# Side-chain swaps in a minibinder for a Fusarium RanBP2-type domain-containing protein

A loop arginine, flanked by binder aspartates, stood out at the modelled site on the target, a RanBP2-type domain-containing protein from Fusarium. All structures and outcomes here were computed, and none was measured.

Target sequence: MSENVQKTTTQVRGDHTKWQCHKMVNEPGHARCVATMSMNVDTCTHCGQRRGKNAVALAQNDDVLGSLVDFEADGTEKWHYNLKVNGALKILSSSPVLHVA

Starting binder: SNLLPEDEQIKVLAKMIEEIEPIIDKYLLSKDDKIFEKGIDLIIDTIDKYKNYVSIDELIAVVIINTVSDLSVKRLDRLMDRIDKFEANN

A model of the two together, with the target as the first chain:
Amino acid sequence: MSENVQKTTTQVRGDHTKWQCHKMVNEPGHARCVATMSMNVDTCTHCGQRRGKNAVALAQNDDVLGSLVDFEADGTEKWHYNLKVNGALKILSSSPVLHVA
Amino acid sequence: SNLLPEDEQIKVLAKMIEEIEPIIDKYLLSKDDKIFEKGIDLIIDTIDKYKNYVSIDELIAVVIINTVSDLSVKRLDRLMDRIDKFEANN
């Protein structure tokens, strides 16, 4: 586990075990997908789209760790991780935002 | 882009987090949609303030990280639409 929050890296943190999709779905109402799934898959199980910019990095306990900000030319993901230590950002995690349809 | 060195960018991001915390608490979490929209304006102003020192992708990431757990899907969509429009013009 990193002792300090990193700014941007291609190295996936060891506690980054899940991710939340933030892709737009093609529906009336202009909704965003908010499905959560394991980092073992790179394609959203709800909307079917490849993980993209603004995907949210999550720890196993749903702590928000960071977000996907860019891709290297070879497709390697670049992640921005929170400046605070792991788990410190969960003060904002009490919202029931993570509903899966 | 001619951005600050990495350790200086980290200091700016920490300062940005301190600045957006009251915006989140006072505006983005308000039940009043007019106050929420003003909160978006303030978030955009904050991104604009730092865009020449830190990459815009990093500034947007800080906003997402600090808001995603507290906003409804609809409000998050509205915030991200405004950020997307700002990014397209900068």
């Amino acid at each position: 586990m990193s002792e300090n929050v990193q700014k941007t890296t291609t190295q996936v943190r060891g506690d980054h075990t899940k991710w939340q999709c933030h892709k737009m779905v093609n529906e009336p109402g202009h909704a965003r997908c908010v499905a959560t799934m394991s980092m073992n898959v790179d394609t959203c199980t709800h909307c079917g789209q490849r993980r993209g910019k603004n995907a949210v990095a999550l720890a196993q306990n749903d702590d928000v760790l960071g977000s996907l900000v860019d891709f290297e030319a070879d497709g390697t993901e670049k992640w921005h991780y929170n400046l605070k230590v792991n788990g410190a950002l969960k003060i904002l995690s009490s919202s029931p935002v993570l509903h899966v349809a | 882009s001619n951005l600050l060195p990495e350790d200086e960018q980290i200091k700016v991001l920490a300062k940005m987090i301190e600045e957006i915390e009251p915006i989140i608490d006072k505006y983005l979490l308000s039940k009043d949609d007019k106050i929420f929209e003003k909160g978006i304006d303030l978030i955009i102003d904050t991104i604009d303030k730092y865009k020449n020192y830190v990459s815009i992708d990093e500034l947007i990431a800080v906003v997402i990280i600090n808001t995603v757990s507290d906003l409804s899907v609809k409000r998050l969509d509205r915030l991200m639409d405004r950020i997307d429009k700002f990014e397209a013009n900068n």

At the start, binder helix 4 lay along the target loops bearing that arginine, R32, along with H22, V34 and K53. Helix 3 crossed the target strands around N54, G66 and H80, while helix 1 reached target K7, L83 and K84. Each candidate was made from the best design so far, the incumbent, and compared with it. Swaps always refer to the binder.

1. I64->T, in helix 3, was predicted to be harmful. The isoleucine had rested against target N54, and the smaller, more polar threonine may have covered it less well, though the candidate could not be placed reliably. The starting design remained the incumbent.

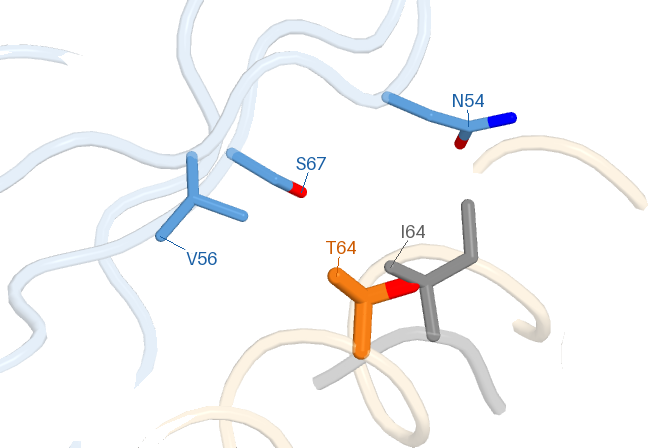
I64->T with target N54, V56 and S67, showing the old side chain in gray, the new in orange and target residues in blue. Dashes in these pictures mark polar contacts in a single prediction; only those that persist from model to model count as bonds in the text.

2. L13->Y, in helix 1, was far superior by the score and became the incumbent. Leucine had touched target K7 and L83, whereas tyrosine lay against Q6 and H80, its broad ring perhaps suiting those flat polar groups. Binder M80 gained contact with target N54, while binder Q9 and I10 lost their packing on target K7, and binder E21 its salt bridge to target K84.

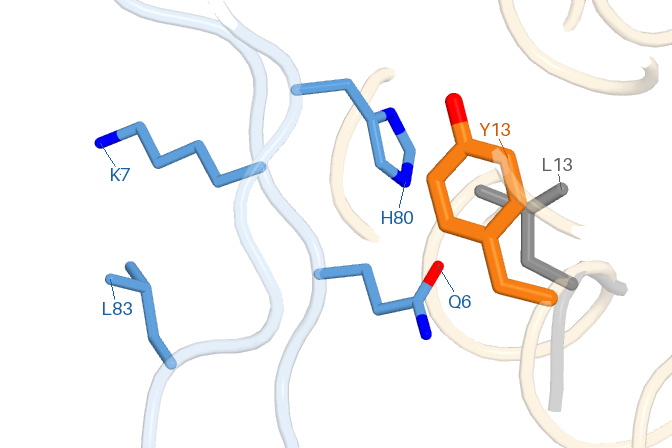
L13->Y with target Q6, K7, H80 and L83.

3. E87->F, in helix 4, was predicted to weaken binding greatly. The glutamate had formed a salt bridge with target K53, which phenylalanine cannot do. No dependable pose emerged, so the lost charge pairing was only a likely cause.

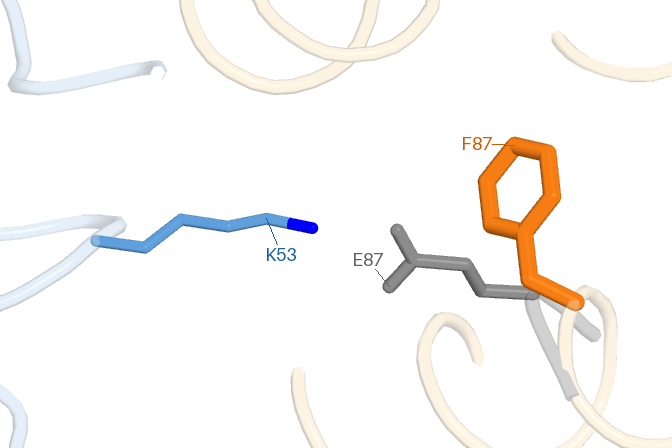
E87->F overlaid on the earlier pose, beside target K53.

4. Y13->Q with D57->Y was expected to give a weaker binder. Glutamine kept contact with target Q6 but lost H80. In helix 3, the new tyrosine replaced a salt bridge to target K53 with a hydrogen bond and also touched target V69. Binder I65 gained target H80, and binder V68 lost target V56. Either swap could have been responsible.

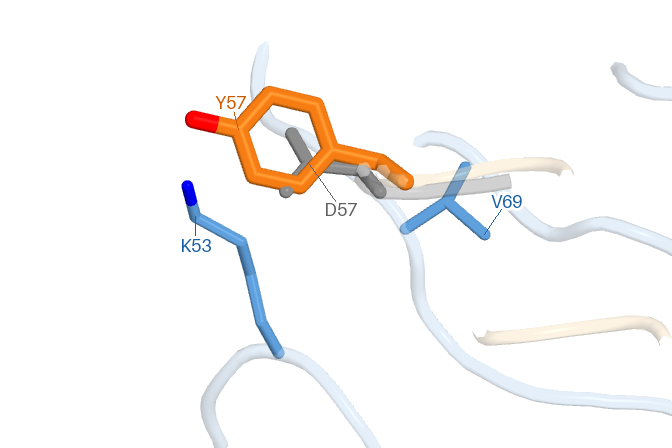
D57->Y with target K53 and V69.

5. D77->L, in helix 4, was inferior by the score. Leucine still lay against target R32 and reached L98, but gave up the aspartate's hydrogen bond to the R32 backbone, which may have mattered more. Elsewhere, binder E58 picked up target V69 and binder V73 left target V34.

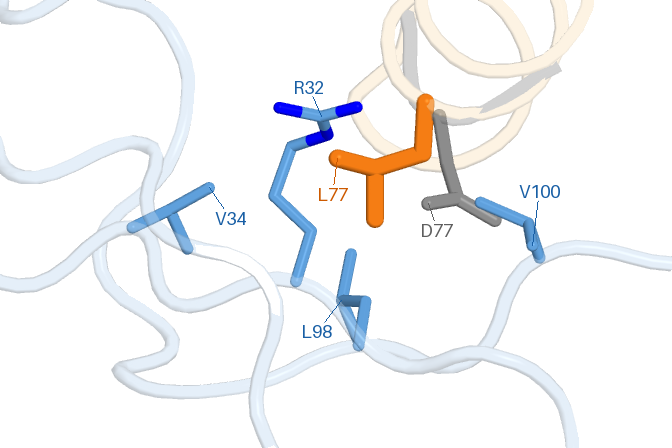
D77->L with target R32, V34, L98 and V100, the old binder overlaid on the new pose.

6. D77->Y was predicted to weaken binding. The ring contacted target A31 and R32, again without the backbone hydrogen bond. Together with the leucine result, this suggested that the loop preferred a small acidic partner to extra bulk.

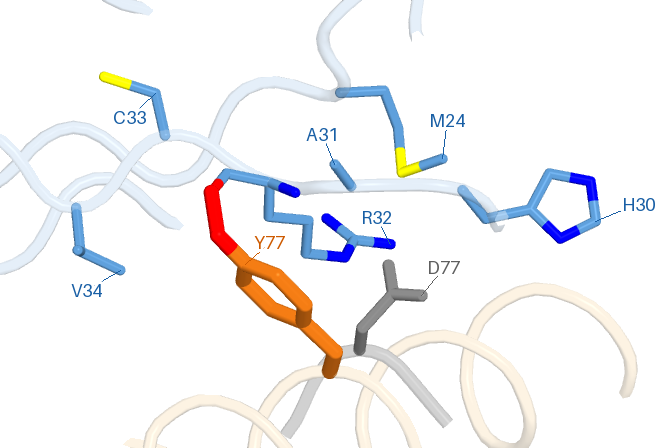
D77->Y with target H30, A31, R32 and their neighbours.

7. Y13->S with M80->D was predicted to be very harmful, and the complex could not be modelled with confidence. Serine removed the ring that had covered target Q6 and H80, while aspartate replaced a helix 4 methionine lying on target R32 and N54. Lost packing at either place could have explained the result.

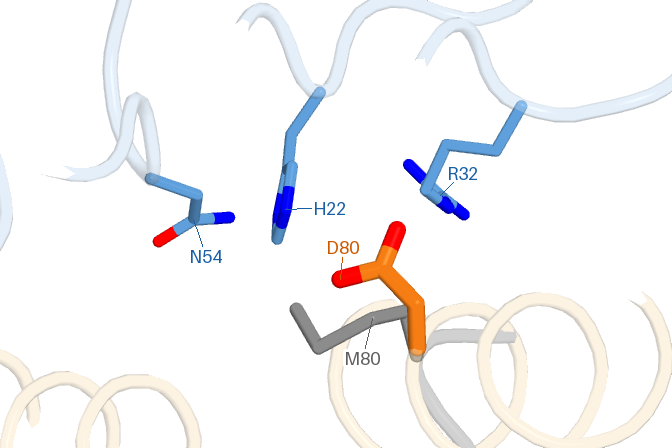
M80->D overlaid on the earlier pose, with target H22, R32 and N54.

8. A61->T and V68->T, both in helix 3, made a candidate far inferior by the score, with no trustworthy pose. Alanine had sat against target H80, and valine against target V56 and V64. Threonine might have crowded the first spot or brought an unwelcome hydroxyl to the second.

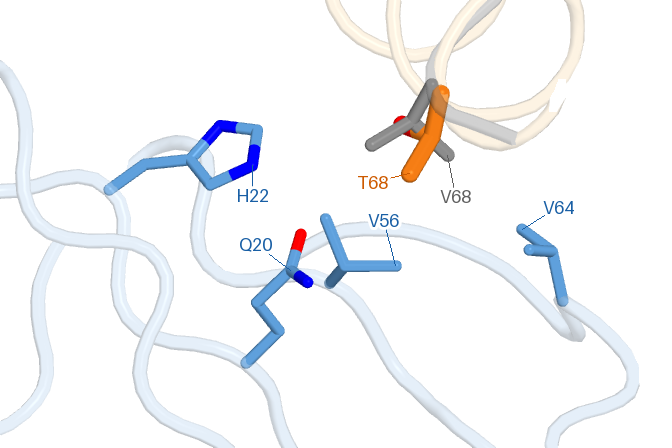
V68->T overlaid on the earlier pose, with target Q20, H22, V56 and V64.

9. E6->D with L76->Y was predicted to strengthen binding, and both swaps were carried forward. In helix 1, glutamate had only grazed target K7, and aspartate made no lasting contact. In helix 4, tyrosine kept leucine's packing on target H22 and added a hydrogen bond to it, while binder M80 lost target N54. The new bond was a plausible benefit, but neither swap was tried alone.

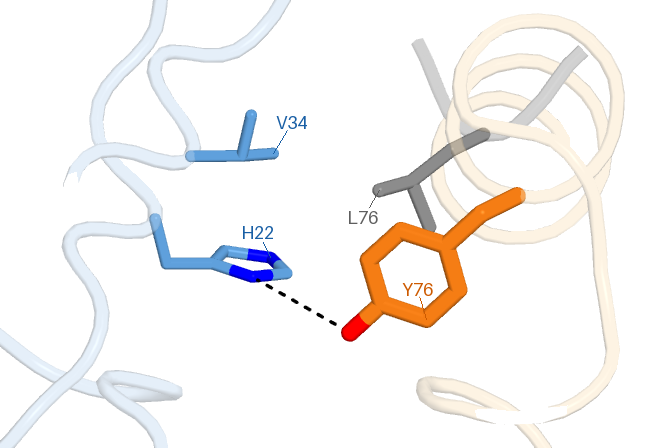
L76->Y with target H22 and V34.

10. The candidate carrying A61->T and I65->T was expected to be a much weaker binder. Its placement was uncertain. In the incumbent, these helix 3 residues had covered target H80, V64 and G66, so added bulk at 61 or lost hydrophobic surface at 65 may have spoiled the fit. A61->T also appeared in candidate 8, but was never isolated.

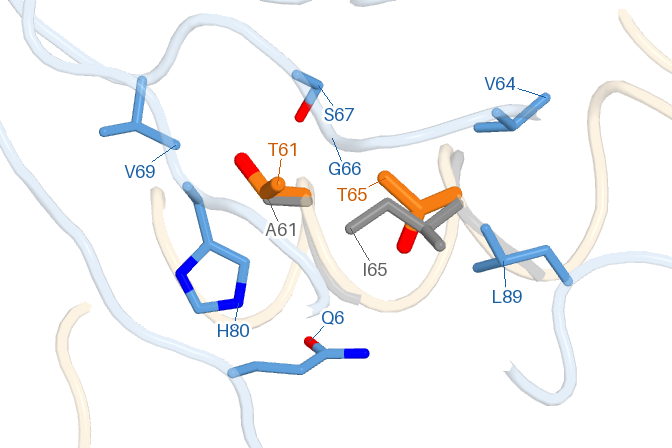
I65->T and A61->T overlaid on the earlier pose, near target V64, G66 and H80.

11. Y76->S was predicted to weaken binding sharply, leaving no reliable pose. Serine kept a hydroxyl but was probably too short to cover target H22 or hydrogen-bond to it as tyrosine had.

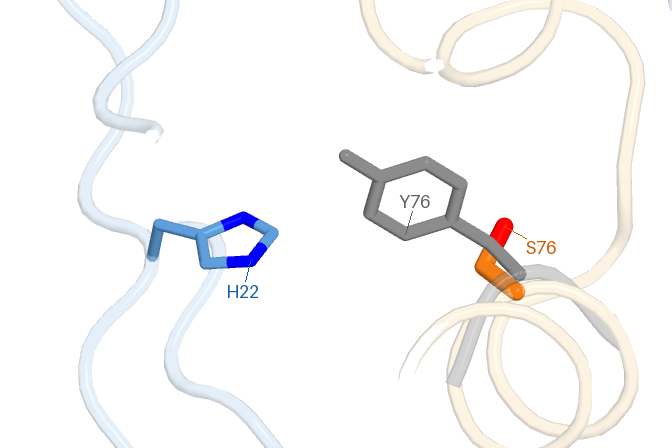
Y76->S overlaid on the earlier pose, beside target H22.

12. L29->M with I65->M was inferior by the score. Position 29, in helix 1, had no persistent target contact before or after. Methionine at 65 retained target V64 and G66 and added H80 and N82, so the contacts did not explain the decline.

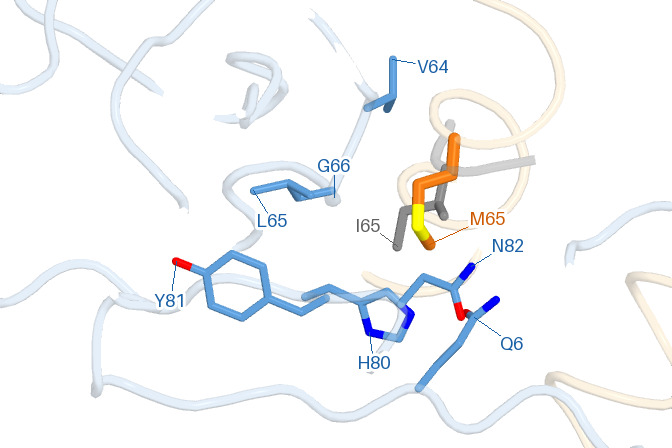
I65->M with target V64, G66, H80 and N82.

13. E58->M, in helix 3, was predicted to be very harmful. Glutamate had rested on target T8 and hydrogen-bonded to both T8 and H80. Methionine offered similar length without the carboxylate, which pointed to those bonds as important, although its own position remained unresolved.

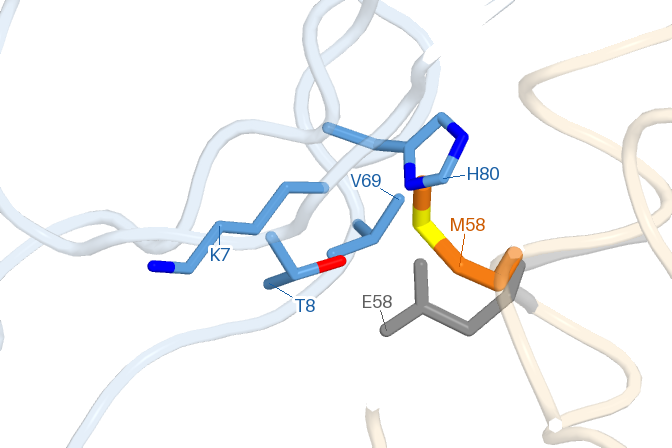
E58->M overlaid on the earlier pose, with target K7, T8, V69 and H80.

14. D70->K with M80->E was far inferior by the score and yielded no convincing complex. Binder D70, in helix 3, had made no consistent contact, whereas M80 had lain against target H22 and R32, with a backbone hydrogen bond to the latter. As in candidate 7, an acid at 80 may have sacrificed useful packing, but a second swap clouded both comparisons.

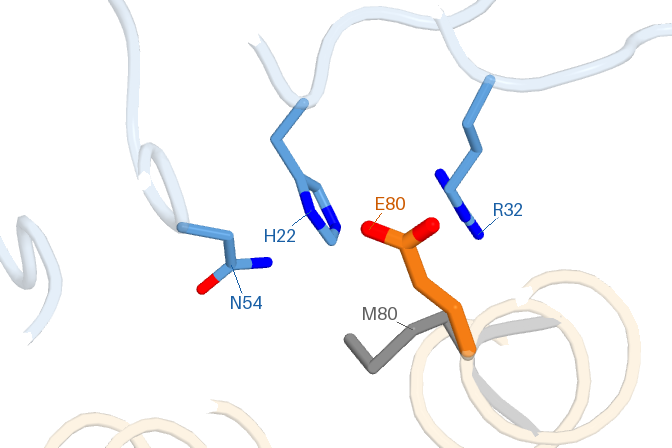
M80->E overlaid on the earlier pose, with target H22, R32 and N54.

15. D57->Y, this time alone, was expected to give a much weaker binder. It removed the salt bridge to target K53, the probable cost, and the pose was too doubtful to interpret. The contacts did not show why the drop exceeded that of candidate 4, made from an earlier incumbent.

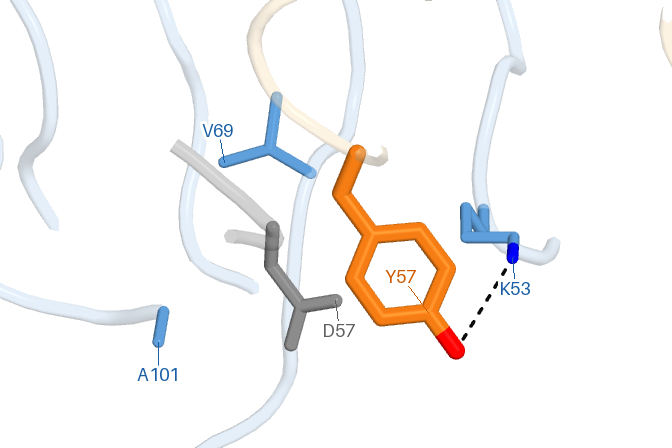
D57->Y overlaid on the earlier pose, with target K53, V69 and A101.

16. I17->S, in helix 1, was predicted to be helpful and was kept. Isoleucine had simply leaned on target Q6, while serine hydrogen-bonded to it. A small hydroxyl group apparently suited the glutamine better, even though binder V68 lost contact with target V56.

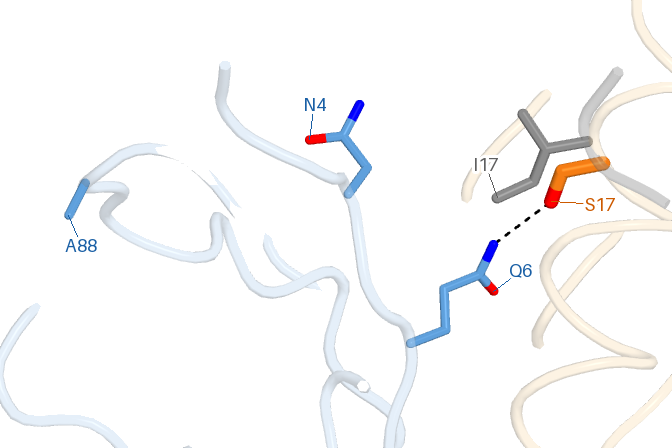
I17->S with target N4, Q6 and A88.

17. Y76->T with D77->W was predicted to weaken binding. Threonine only brushed target H22, without tyrosine's hydrogen bond. Tryptophan lay against target A31 and R32 but lost the aspartate's salt bridge and backbone hydrogen bond to R32, and binder M80 regained target N54. Both losses echoed the earlier single swaps, though their shares could not be separated.

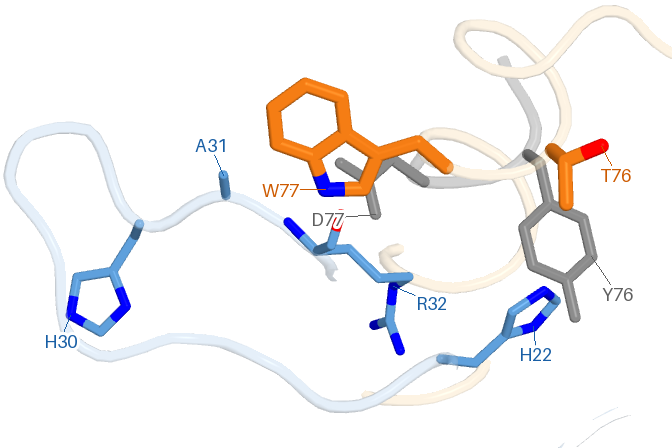
D77->W and Y76->T with target H22, H30, A31 and R32.

The best design overall was candidate 16, carrying E6->D, L13->Y, I17->S and L76->Y. It was far superior to the start by the score, and its interface was predicted with confidence.

Final binder: SNLLPDDEQIKVYAKMSEEIEPIIDKYLLSKDDKIFEKGIDLIIDTIDKYKNYVSIDELIAVVIINTVSDLSVKRYDRLMDRIDKFEANN

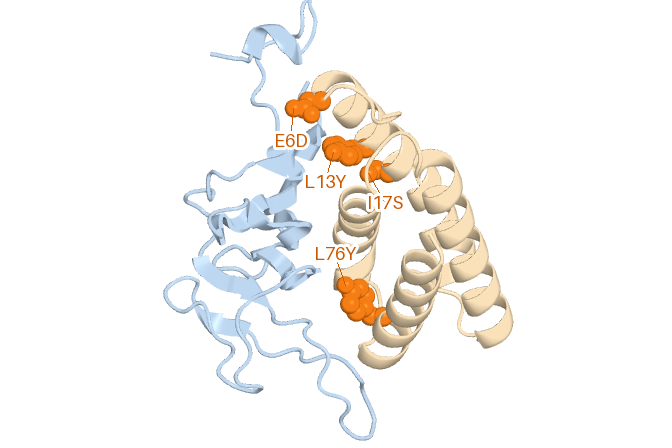
The final complex, with the target in pale blue, the binder in pale orange and side chains that differ from the start as orange spheres.

Along the target strands, the predictions favored a tyrosine at binder position 13 against target Q6 and H80, a small hydrogen-bonding residue at 17 beside Q6, and a glutamate at 58 for target T8 and H80. They also favored keeping the nonpolar face of helix 3, formed by A61, I64, I65 and V68, although only I64 was tested alone.

Along the loops, they favored a tyrosine at 76 against target H22, acids at 57 and 87 for target K53, and an aspartate at 77 for target R32. Binder D81 and D84 also paired with that arginine but were never varied, and support for the methionine at 80 came only from double swaps. The changes to avoid, by these predictions, were replacing the interface acids with hydrophobic or aromatic residues, shortening the tyrosines, and putting threonine on the nonpolar face.